# Fitting a minibinder to a Eubacteriales acetyltransferase

The target is an acetyltransferase from Eubacteriales, or possibly one domain of it, and the binder is a 66-residue miniprotein.

Target sequence: MQLRQANKTDVSQLINMRLAYLAEDYDGLTEEQTDTIRVQLLDYFGKHLNRDLFVYVCEDNAVIVSTVFLLISEKPANPSFLTGLTGTIMNVYTLPHYRKRGIAGNLIRMAIQDAKSKKLSYIDLKATQAASSLYRKLGFAPDESKYLSMRYYINID

Starting binder: MKELLKEIVELLAELKKNKDFLHFAMVLADIIKSIEENGEISEKDLKRFKTIAKTYKEYKKEEAKQ

The two are predicted to dock like this:
Amino acid sequence: MQLRQANKTDVSQLINMRLAYLAEDYDGLTEEQTDTIRVQLLDYFGKHLNRDLFVYVCEDNAVIVSTVFLLISEKPANPSFLTGLTGTIMNVYTLPHYRKRGIAGNLIRMAIQDAKSKKLSYIDLKATQAASSLYRKLGFAPDESKYLSMRYYINID
Amino acid sequence: MKELLKEIVELLAELKKNKDFLHFAMVLADIIKSIEENGEISEKDLKRFKTIAKTYKEYKKEEAKQ
Repeated sequence: MQLRQANKTDVSQLINMRLAYLAEDYDGLTEEQTDTIRVQLLDYFGKHLNRDLFVYVCEDNAVIVSTVFLLISEKPANPSFLTGLTGTIMNVYTLPHYRKRGIAGNLIRMAIQDAKSKKLSYIDLKATQAASSLYRKLGFAPDESKYLSMRYYINID
Repeated sequence: MKELLKEIVELLAELKKNKDFLHFAMVLADIIKSIEENGEISEKDLKRFKTIAKTYKEYKKEEAKQ
């Protein structure tokens, strides 16, 4: 098995891995949700892959079996991110038959090394309780903030 | 080529029965579509099919051991 950064030839399998992740996370997706997300993802990867979205994969004989996404954001700098650059890890997903082999941890280490070379001030993620020990071992810590997170929903009719 | 396409379709039908193989099923569906559009299978897609078939065969063997 091989660990590498994804490229444009991987897009079909990246879409499929994202949909598999979401189907597991949401206990299934409707056909309408799947179709809508597939269309968005095709356009999204075309625009963002290897520009501000970086994907690290584990490949078993040309089949992608694990992914980690790193999305880089540029914002007006502040003391918490002096470079103006931060990253978000998402879609940490390994196919069930490939789990518990250290694959996800190794892909995240690749993402961290790239984040360092790209001068990101930090990387964040949202962890399930079950995955928190993995992320702590990799050097992540709970985010402590004096700010309250708030959300306004746009399409509440 | 008809024999190979039949094998891929049959494996896809088996994979769809188990949510743990959803990604594999989607890869096979993409291969089937490519064969139907191009009339042939690429070397890379043949490798994908063989890997998926081997992995599923190993799963069935382990399942049968109870």

The target's site includes a helical stretch bearing Gln13 and Asn16, a strand-and-loop segment from Asp60 to Ile64, and a patch from Leu95 to Tyr98. The binder meets it mainly with helices 2 and 3.

Every structure and effect described here comes from a computer prediction, and none is measured. Each mutant is compared with the baseline, the best design up to that point.

## Around the target's Val63 and Asn16

Q: In the binder, is leucine in place of Ile52 positive, negative or null for predicted affinity?

A: Strongly negative, most likely. Ile52, on helix 3, rests against the target's Val63, whereas the mutant has no reliable docked position. Leucine is equally large and greasy but branches farther from the backbone, so shape may be what matters. The baseline stands.

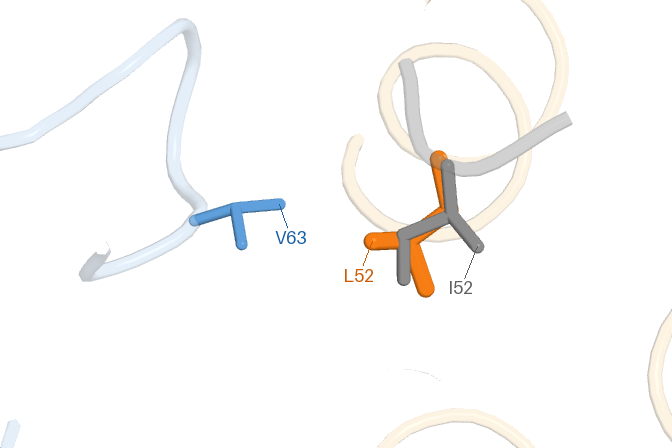
Leucine (orange, new) in place of Ile52 (gray, old), with the target's Val63 in blue. The close-ups each come from a single predicted structure, whose polar contacts are dashed; a bond that most other predictions lack is treated as absent in the text.

Q: Is alanine in place of Leu22 deleterious to predicted binding?

A: No, it is neutral. Leu22, on helix 2, only grazes the target's Ala20 and Ala23, and alanine makes no lasting contact. There seems to be little to lose here, and the baseline is unchanged.

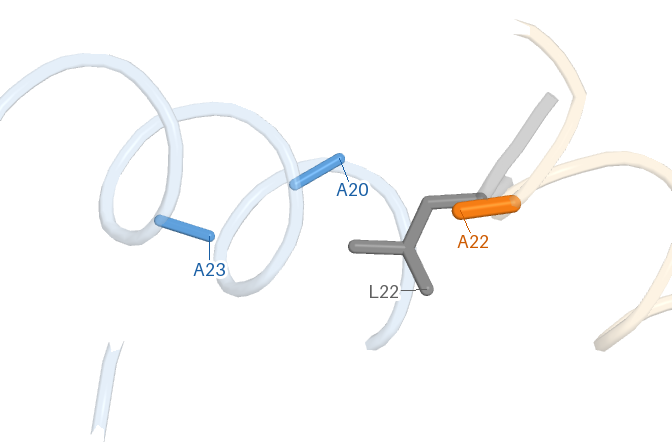
Alanine in place of Leu22, with the target's Ala20 and Ala23.

Q: A quick check on aspartate in place of Val27: gain, loss or wash?

A: A predicted gain, and it becomes the baseline. Valine on helix 2 leans on the target's Gln13, while aspartate hydrogen-bonds to the target's Asn16. A polar side chain plausibly suits this amide-rich surface. Other contacts shift too: the binder's Thr51 gains a bond to the target's Asn61 backbone, and its Asp30 loses one to the target's Ser12.

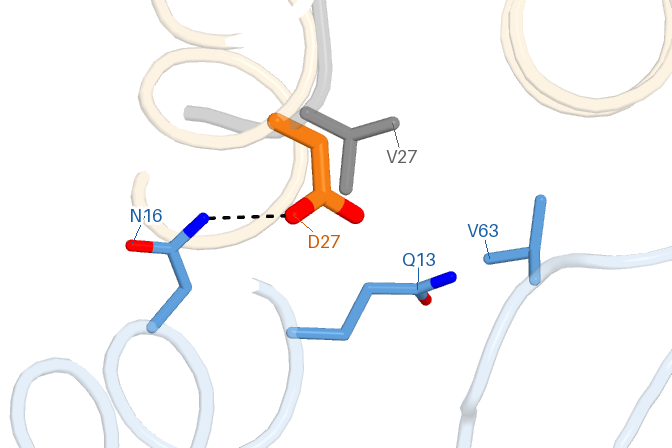
Aspartate in place of Val27, with the target's Gln13, Asn16 and Val63.

Q: How does glutamate in place of Asp30 rate for affinity: positive, negative or null?

A: Negative, most likely, so aspartate stays. From helix 2, both acids hydrogen-bond to the target's Asn16, and the contacts alone do not explain the drop. Glutamate's extra carbon may make that bond more costly to hold in position.

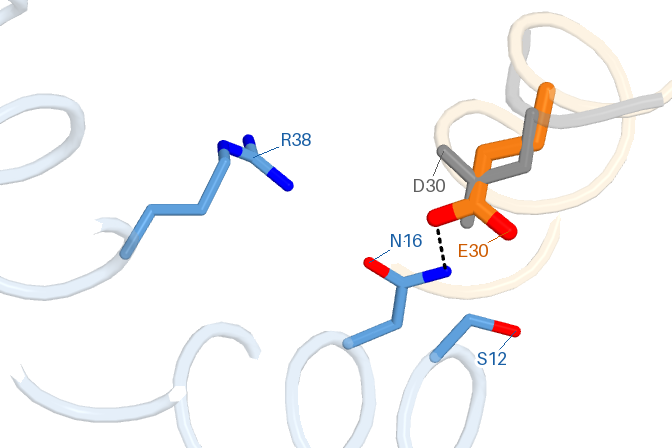
Glutamate in place of Asp30, with the target's Ser12, Asn16 and Arg38.

## The target's Leu95 patch and Ala62 loop

Q: Is tryptophan in place of Phe24 expected to harm binding?

A: Yes, it is deleterious and is not kept. Phe24, on helix 2, lies against the target's Leu95, and tryptophan reaches Val63 and Tyr98 as well. The binder's Lys44 gains polar contacts, but its His23 loses the target's Met17. The larger ring may nudge the helix out of its best fit, despite touching more of the target.

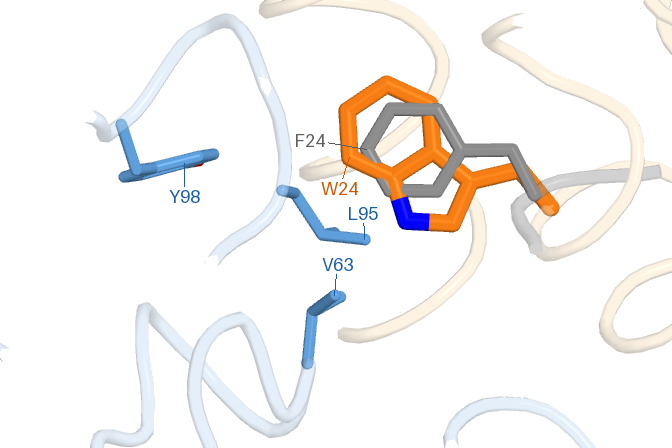
Tryptophan in place of Phe24, with the target's Val63, Leu95 and Tyr98.

Q: Is tyrosine in place of Lys44 a gain, a loss or a wash?

A: A wash, by prediction. Lys44, on helix 3, only brushes the target's Thr9, Asp10 and Ala62. Tyrosine hydrogen-bonds to the target's Gln13 and sits against Ala62, yet these contacts bring no clear benefit, and lysine stays.

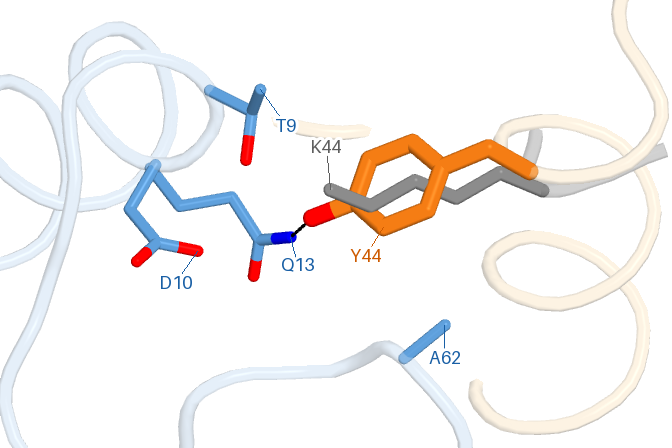
Tyrosine in place of Lys44, with the target's Thr9, Asp10, Gln13 and Ala62.

Q: Does arginine in place of Lys47 count as positive, negative or null for affinity?

A: Null, most likely. Lysine on helix 3 skims the target's Asn61 and Ala62. Arginine settles against Ala62, while the binder's His23 loses the target's Met17. One long, positive side chain seems to serve as well as the other, so the baseline holds.

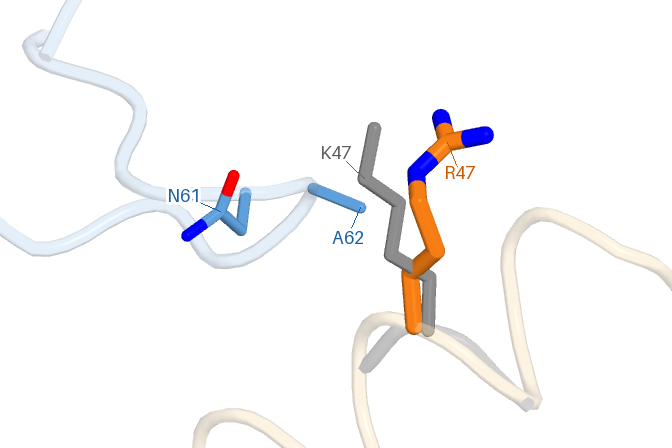
Arginine in place of Lys47, with the target's Asn61 and Ala62.

## The binder's loop and nearby helix 2

Q: Is isoleucine in place of Phe21 deleterious to modelled binding?

A: Yes, and phenylalanine stays. Neither side chain keeps steady contact with the target from this loop, but the neighboring Asp20 loses its contact with the target's Pro96. The effect is probably indirect, with the aromatic ring helping to shape the loop.

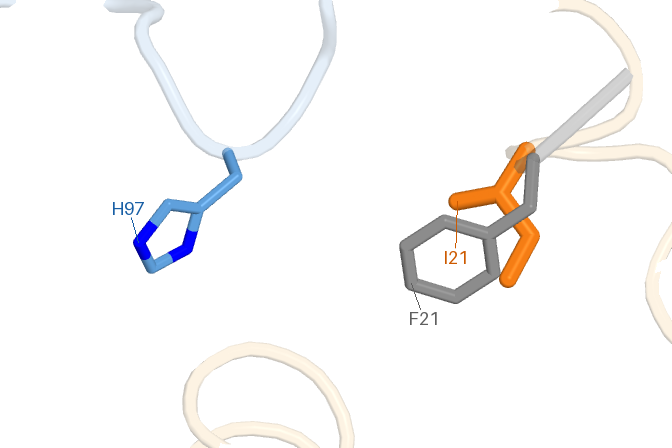
Isoleucine in place of Phe21, with the target's His97.

Q: What about valine in place of Met26: gain, loss or wash?

A: A predicted loss, so it is dropped. Methionine stretches from helix 2 across the target's Asn16, Leu19 and Ala20, while the shorter valine reaches only Asn16. The lost nonpolar coverage is the likely cost, and new bonds from the binder's Lys44 to the target's Thr9 and Asp10 do not make up for it.

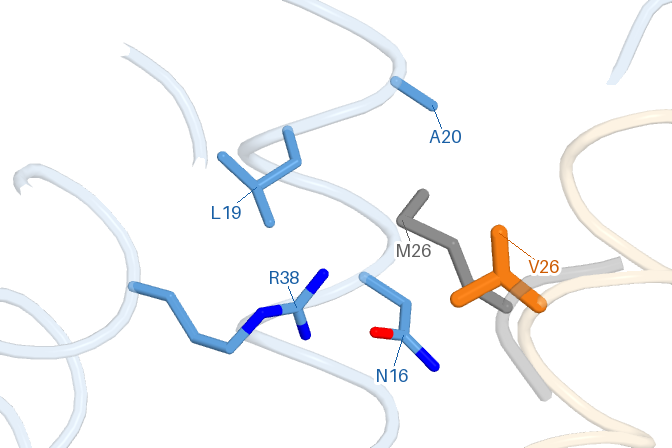
Valine in place of Met26, with the target's Asn16, Leu19, Ala20 and Arg38.

## Along the binder's two contact helices

Q: For affinity, is alanine in place of Arg48 positive, negative or null?

A: Positive, most likely, and it becomes the baseline. Arginine on helix 3 touches the target's Gln13, Ala62 and Val63, and alanine keeps only Ala62. However, the binder's Phe24 regains Val63, Asp27 reaches Gln13 and Asp30 bonds to Ser12 again, although His23 loses Met17. Removing bulk seems to let helix 2 seat better.

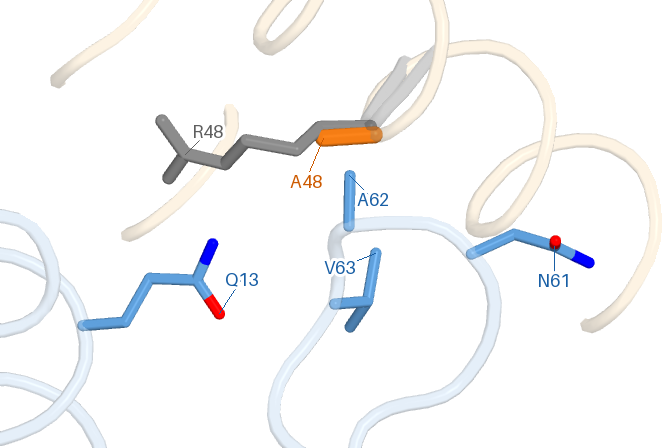
Alanine in place of Arg48, with the target's Gln13, Asn61, Ala62 and Val63.

Q: On this baseline, is leucine in place of Ile52 predicted to hurt binding?

A: Yes, severely, and isoleucine stays. This time leucine does rest on the target's Val63, as isoleucine does, but the binder's Phe24 loses its own contact there. Two large drops on different baselines suggest that this cluster depends on isoleucine's particular shape.

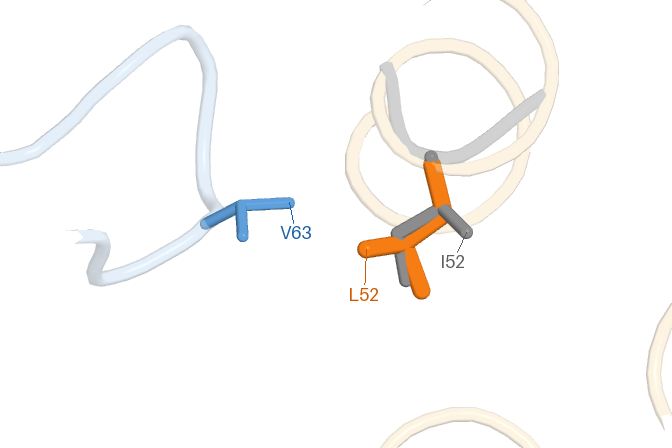
Leucine in place of Ile52, with the target's Val63.

Q: A quick check on isoleucine in place of Asp30: gain, loss or wash?

A: A large predicted loss, leaving the baseline as it is. Aspartate hydrogen-bonds to the target's Ser12 and Asn16, whereas isoleucine, with no polar group, merely grazes them and Arg38. The binder's Met26, Asp27 and Thr55 each lose a contact too, suggesting that Asp30 helps position the whole binder.

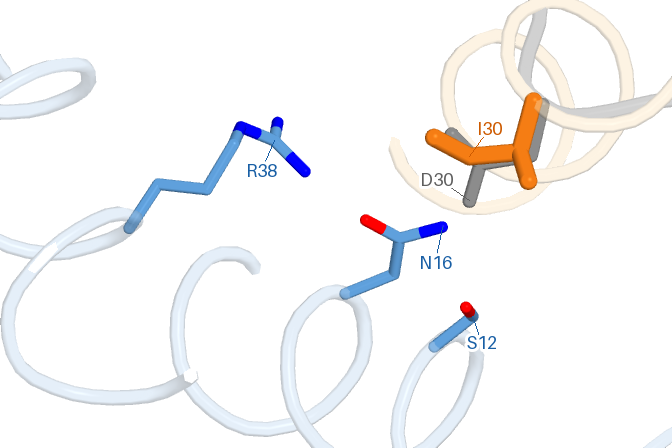
Isoleucine in place of Asp30, with the target's Ser12, Asn16 and Arg38.

Q: How does proline in place of Lys44 rate: positive, negative or null?

A: Null for affinity, most likely, and it is not adopted. Lysine here hydrogen-bonds to the backbone of the target's Thr9, while proline makes only glancing contact with Ala62. That bond appears dispensable, and this spot in helix 3 seems to tolerate even proline's rigid ring.

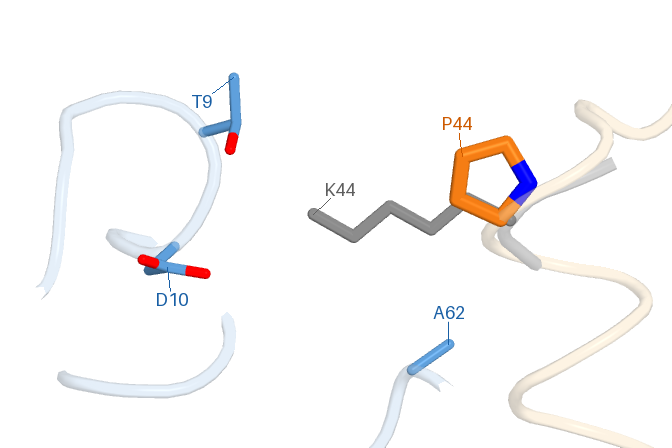
Proline in place of Lys44, with the target's Thr9, Asp10 and Ala62.

## Facing the target's Gln13 helix and its surroundings

Q: Is methionine in place of His23 deleterious to computed binding?

A: No, it is advantageous and joins the baseline. By now histidine, on helix 2, lies only against the target's Leu95. Methionine keeps that contact and adds Gln13, Asn16, Met17 and Ala20. A flexible, nonpolar chain probably fills this space better than a rigid, polar ring, even though the binder's Thr55 loses the target's His97.

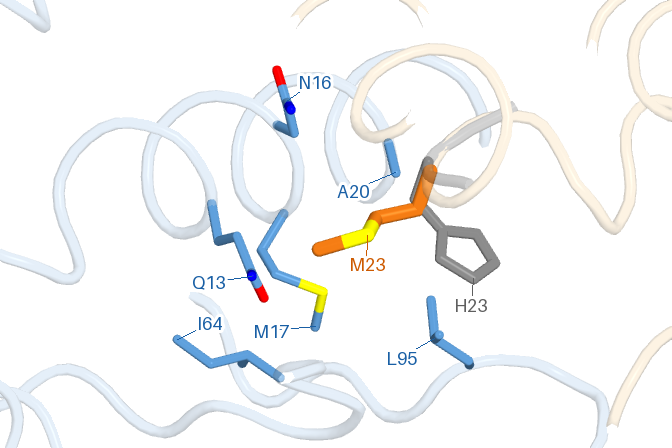
Methionine in place of His23, with the target's Gln13, Asn16, Met17, Ala20, Ile64 and Leu95.

Q: Is phenylalanine in place of Ala48 a gain, a loss or a wash?

A: A large predicted loss, so alanine stays. Alanine tucks against the target's Ala62, but with phenylalanine no dependable bound arrangement emerges. Together with the arginine result, this suggests there is little room here, especially for a stiff ring.

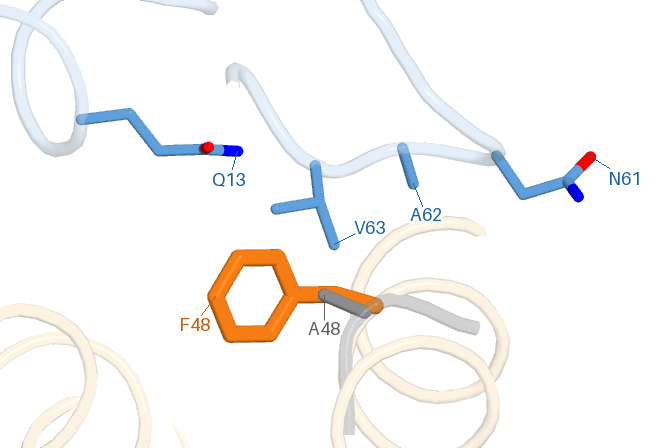
Phenylalanine in place of Ala48, with the target's Gln13, Asn61, Ala62 and Val63.

Q: Is threonine in place of Asp27 positive, negative or null for affinity?

A: Positive, most likely, and it is carried forward. Both residues touch the target's Gln13 and hydrogen-bond to Asn16, and the binder's Met23 loses the target's Ala20, so the contacts do not explain the gain. Threonine may combine valine's compact shape with aspartate's ability to bond, without the cost of burying a charge.

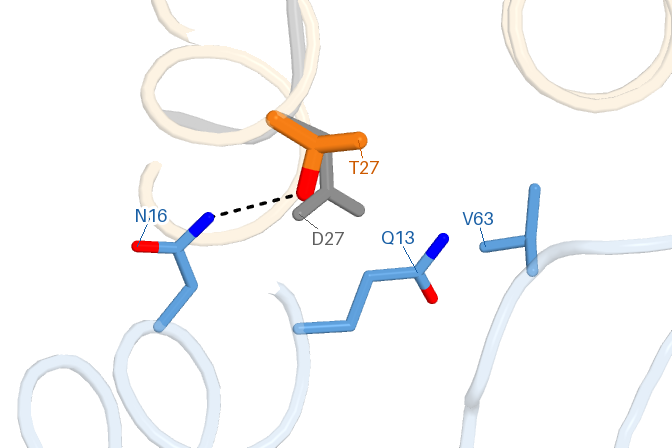
Threonine in place of Asp27, with the target's Gln13, Asn16 and Val63.

Q: On the current baseline, is tyrosine in place of Lys44 expected to harm binding?

A: No, it is neutral, and lysine remains. Lysine bonds to the target's Thr9 backbone and forms a salt bridge with Asp10. Tyrosine instead rests on the target's Ala62 and bonds to its backbone. As with proline, the particular contacts made here seem to matter little.

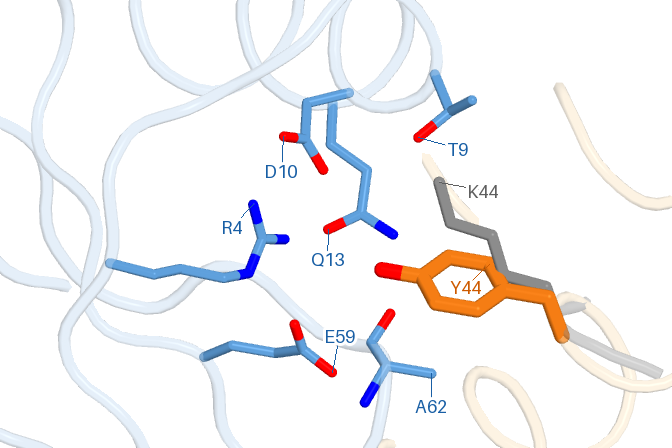
Tyrosine in place of Lys44, with the target's Thr9, Asp10, Gln13 and Ala62 among the residues drawn.

Q: What about lysine in place of Asp30: gain, loss or wash?

A: A large predicted loss, and aspartate stays. Aspartate hydrogen-bonds to the target's Asn16, while the lysine mutant cannot be placed on the target with confidence. Lysine is longer and opposite in charge, which may sit poorly near the target's Arg38. Alongside glutamate and isoleucine, it points to a need for a short, acidic side chain.

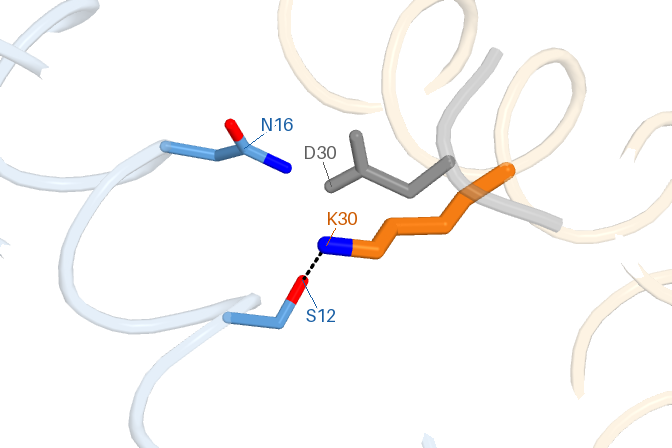
Lysine in place of Asp30, with the target's Ser12 and Asn16.

## The whole interface

The best design has methionine in place of His23, threonine in place of Val27 and alanine in place of Arg48. It is predicted to bind far better than the starting binder, with a confidently modelled interface.

Final binder: MKELLKEIVELLAELKKNKDFLMFAMTLADIIKSIEENGEISEKDLKAFKTIAKTYKEYKKEEAKQ

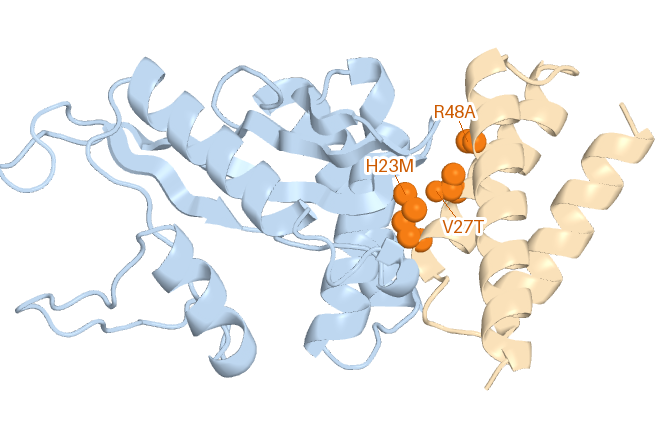
The final complex, with the target in pale blue, the binder in pale orange and the side chains that differ from the start as orange spheres.

On the binder's helix 2, the predictions favor flexible, nonpolar methionines at 23 and 26, which between them cover the target's Met17, Leu19, Ala20 and Leu95. They also favor short hydrogen-bonding partners for the target's Asn16: threonine at 27 and aspartate at 30.

Around the target's Ala62 and Val63, they favor close fit, with phenylalanine at binder position 24, isoleucine at 52 and a small alanine at 48. Phe21 is worth keeping, probably to support the binder's loop. The binder's Thr51 and Thr55 bond to the target's Asn61 backbone and Tyr98, respectively, but are untested, while positions 22, 44 and 47 tolerate the mutations tried.

The predictions argue against bulk at binder position 48, a larger ring at 24, a short branched residue at 26, leucine at 52, and a longer, nonpolar or positive side chain at 30.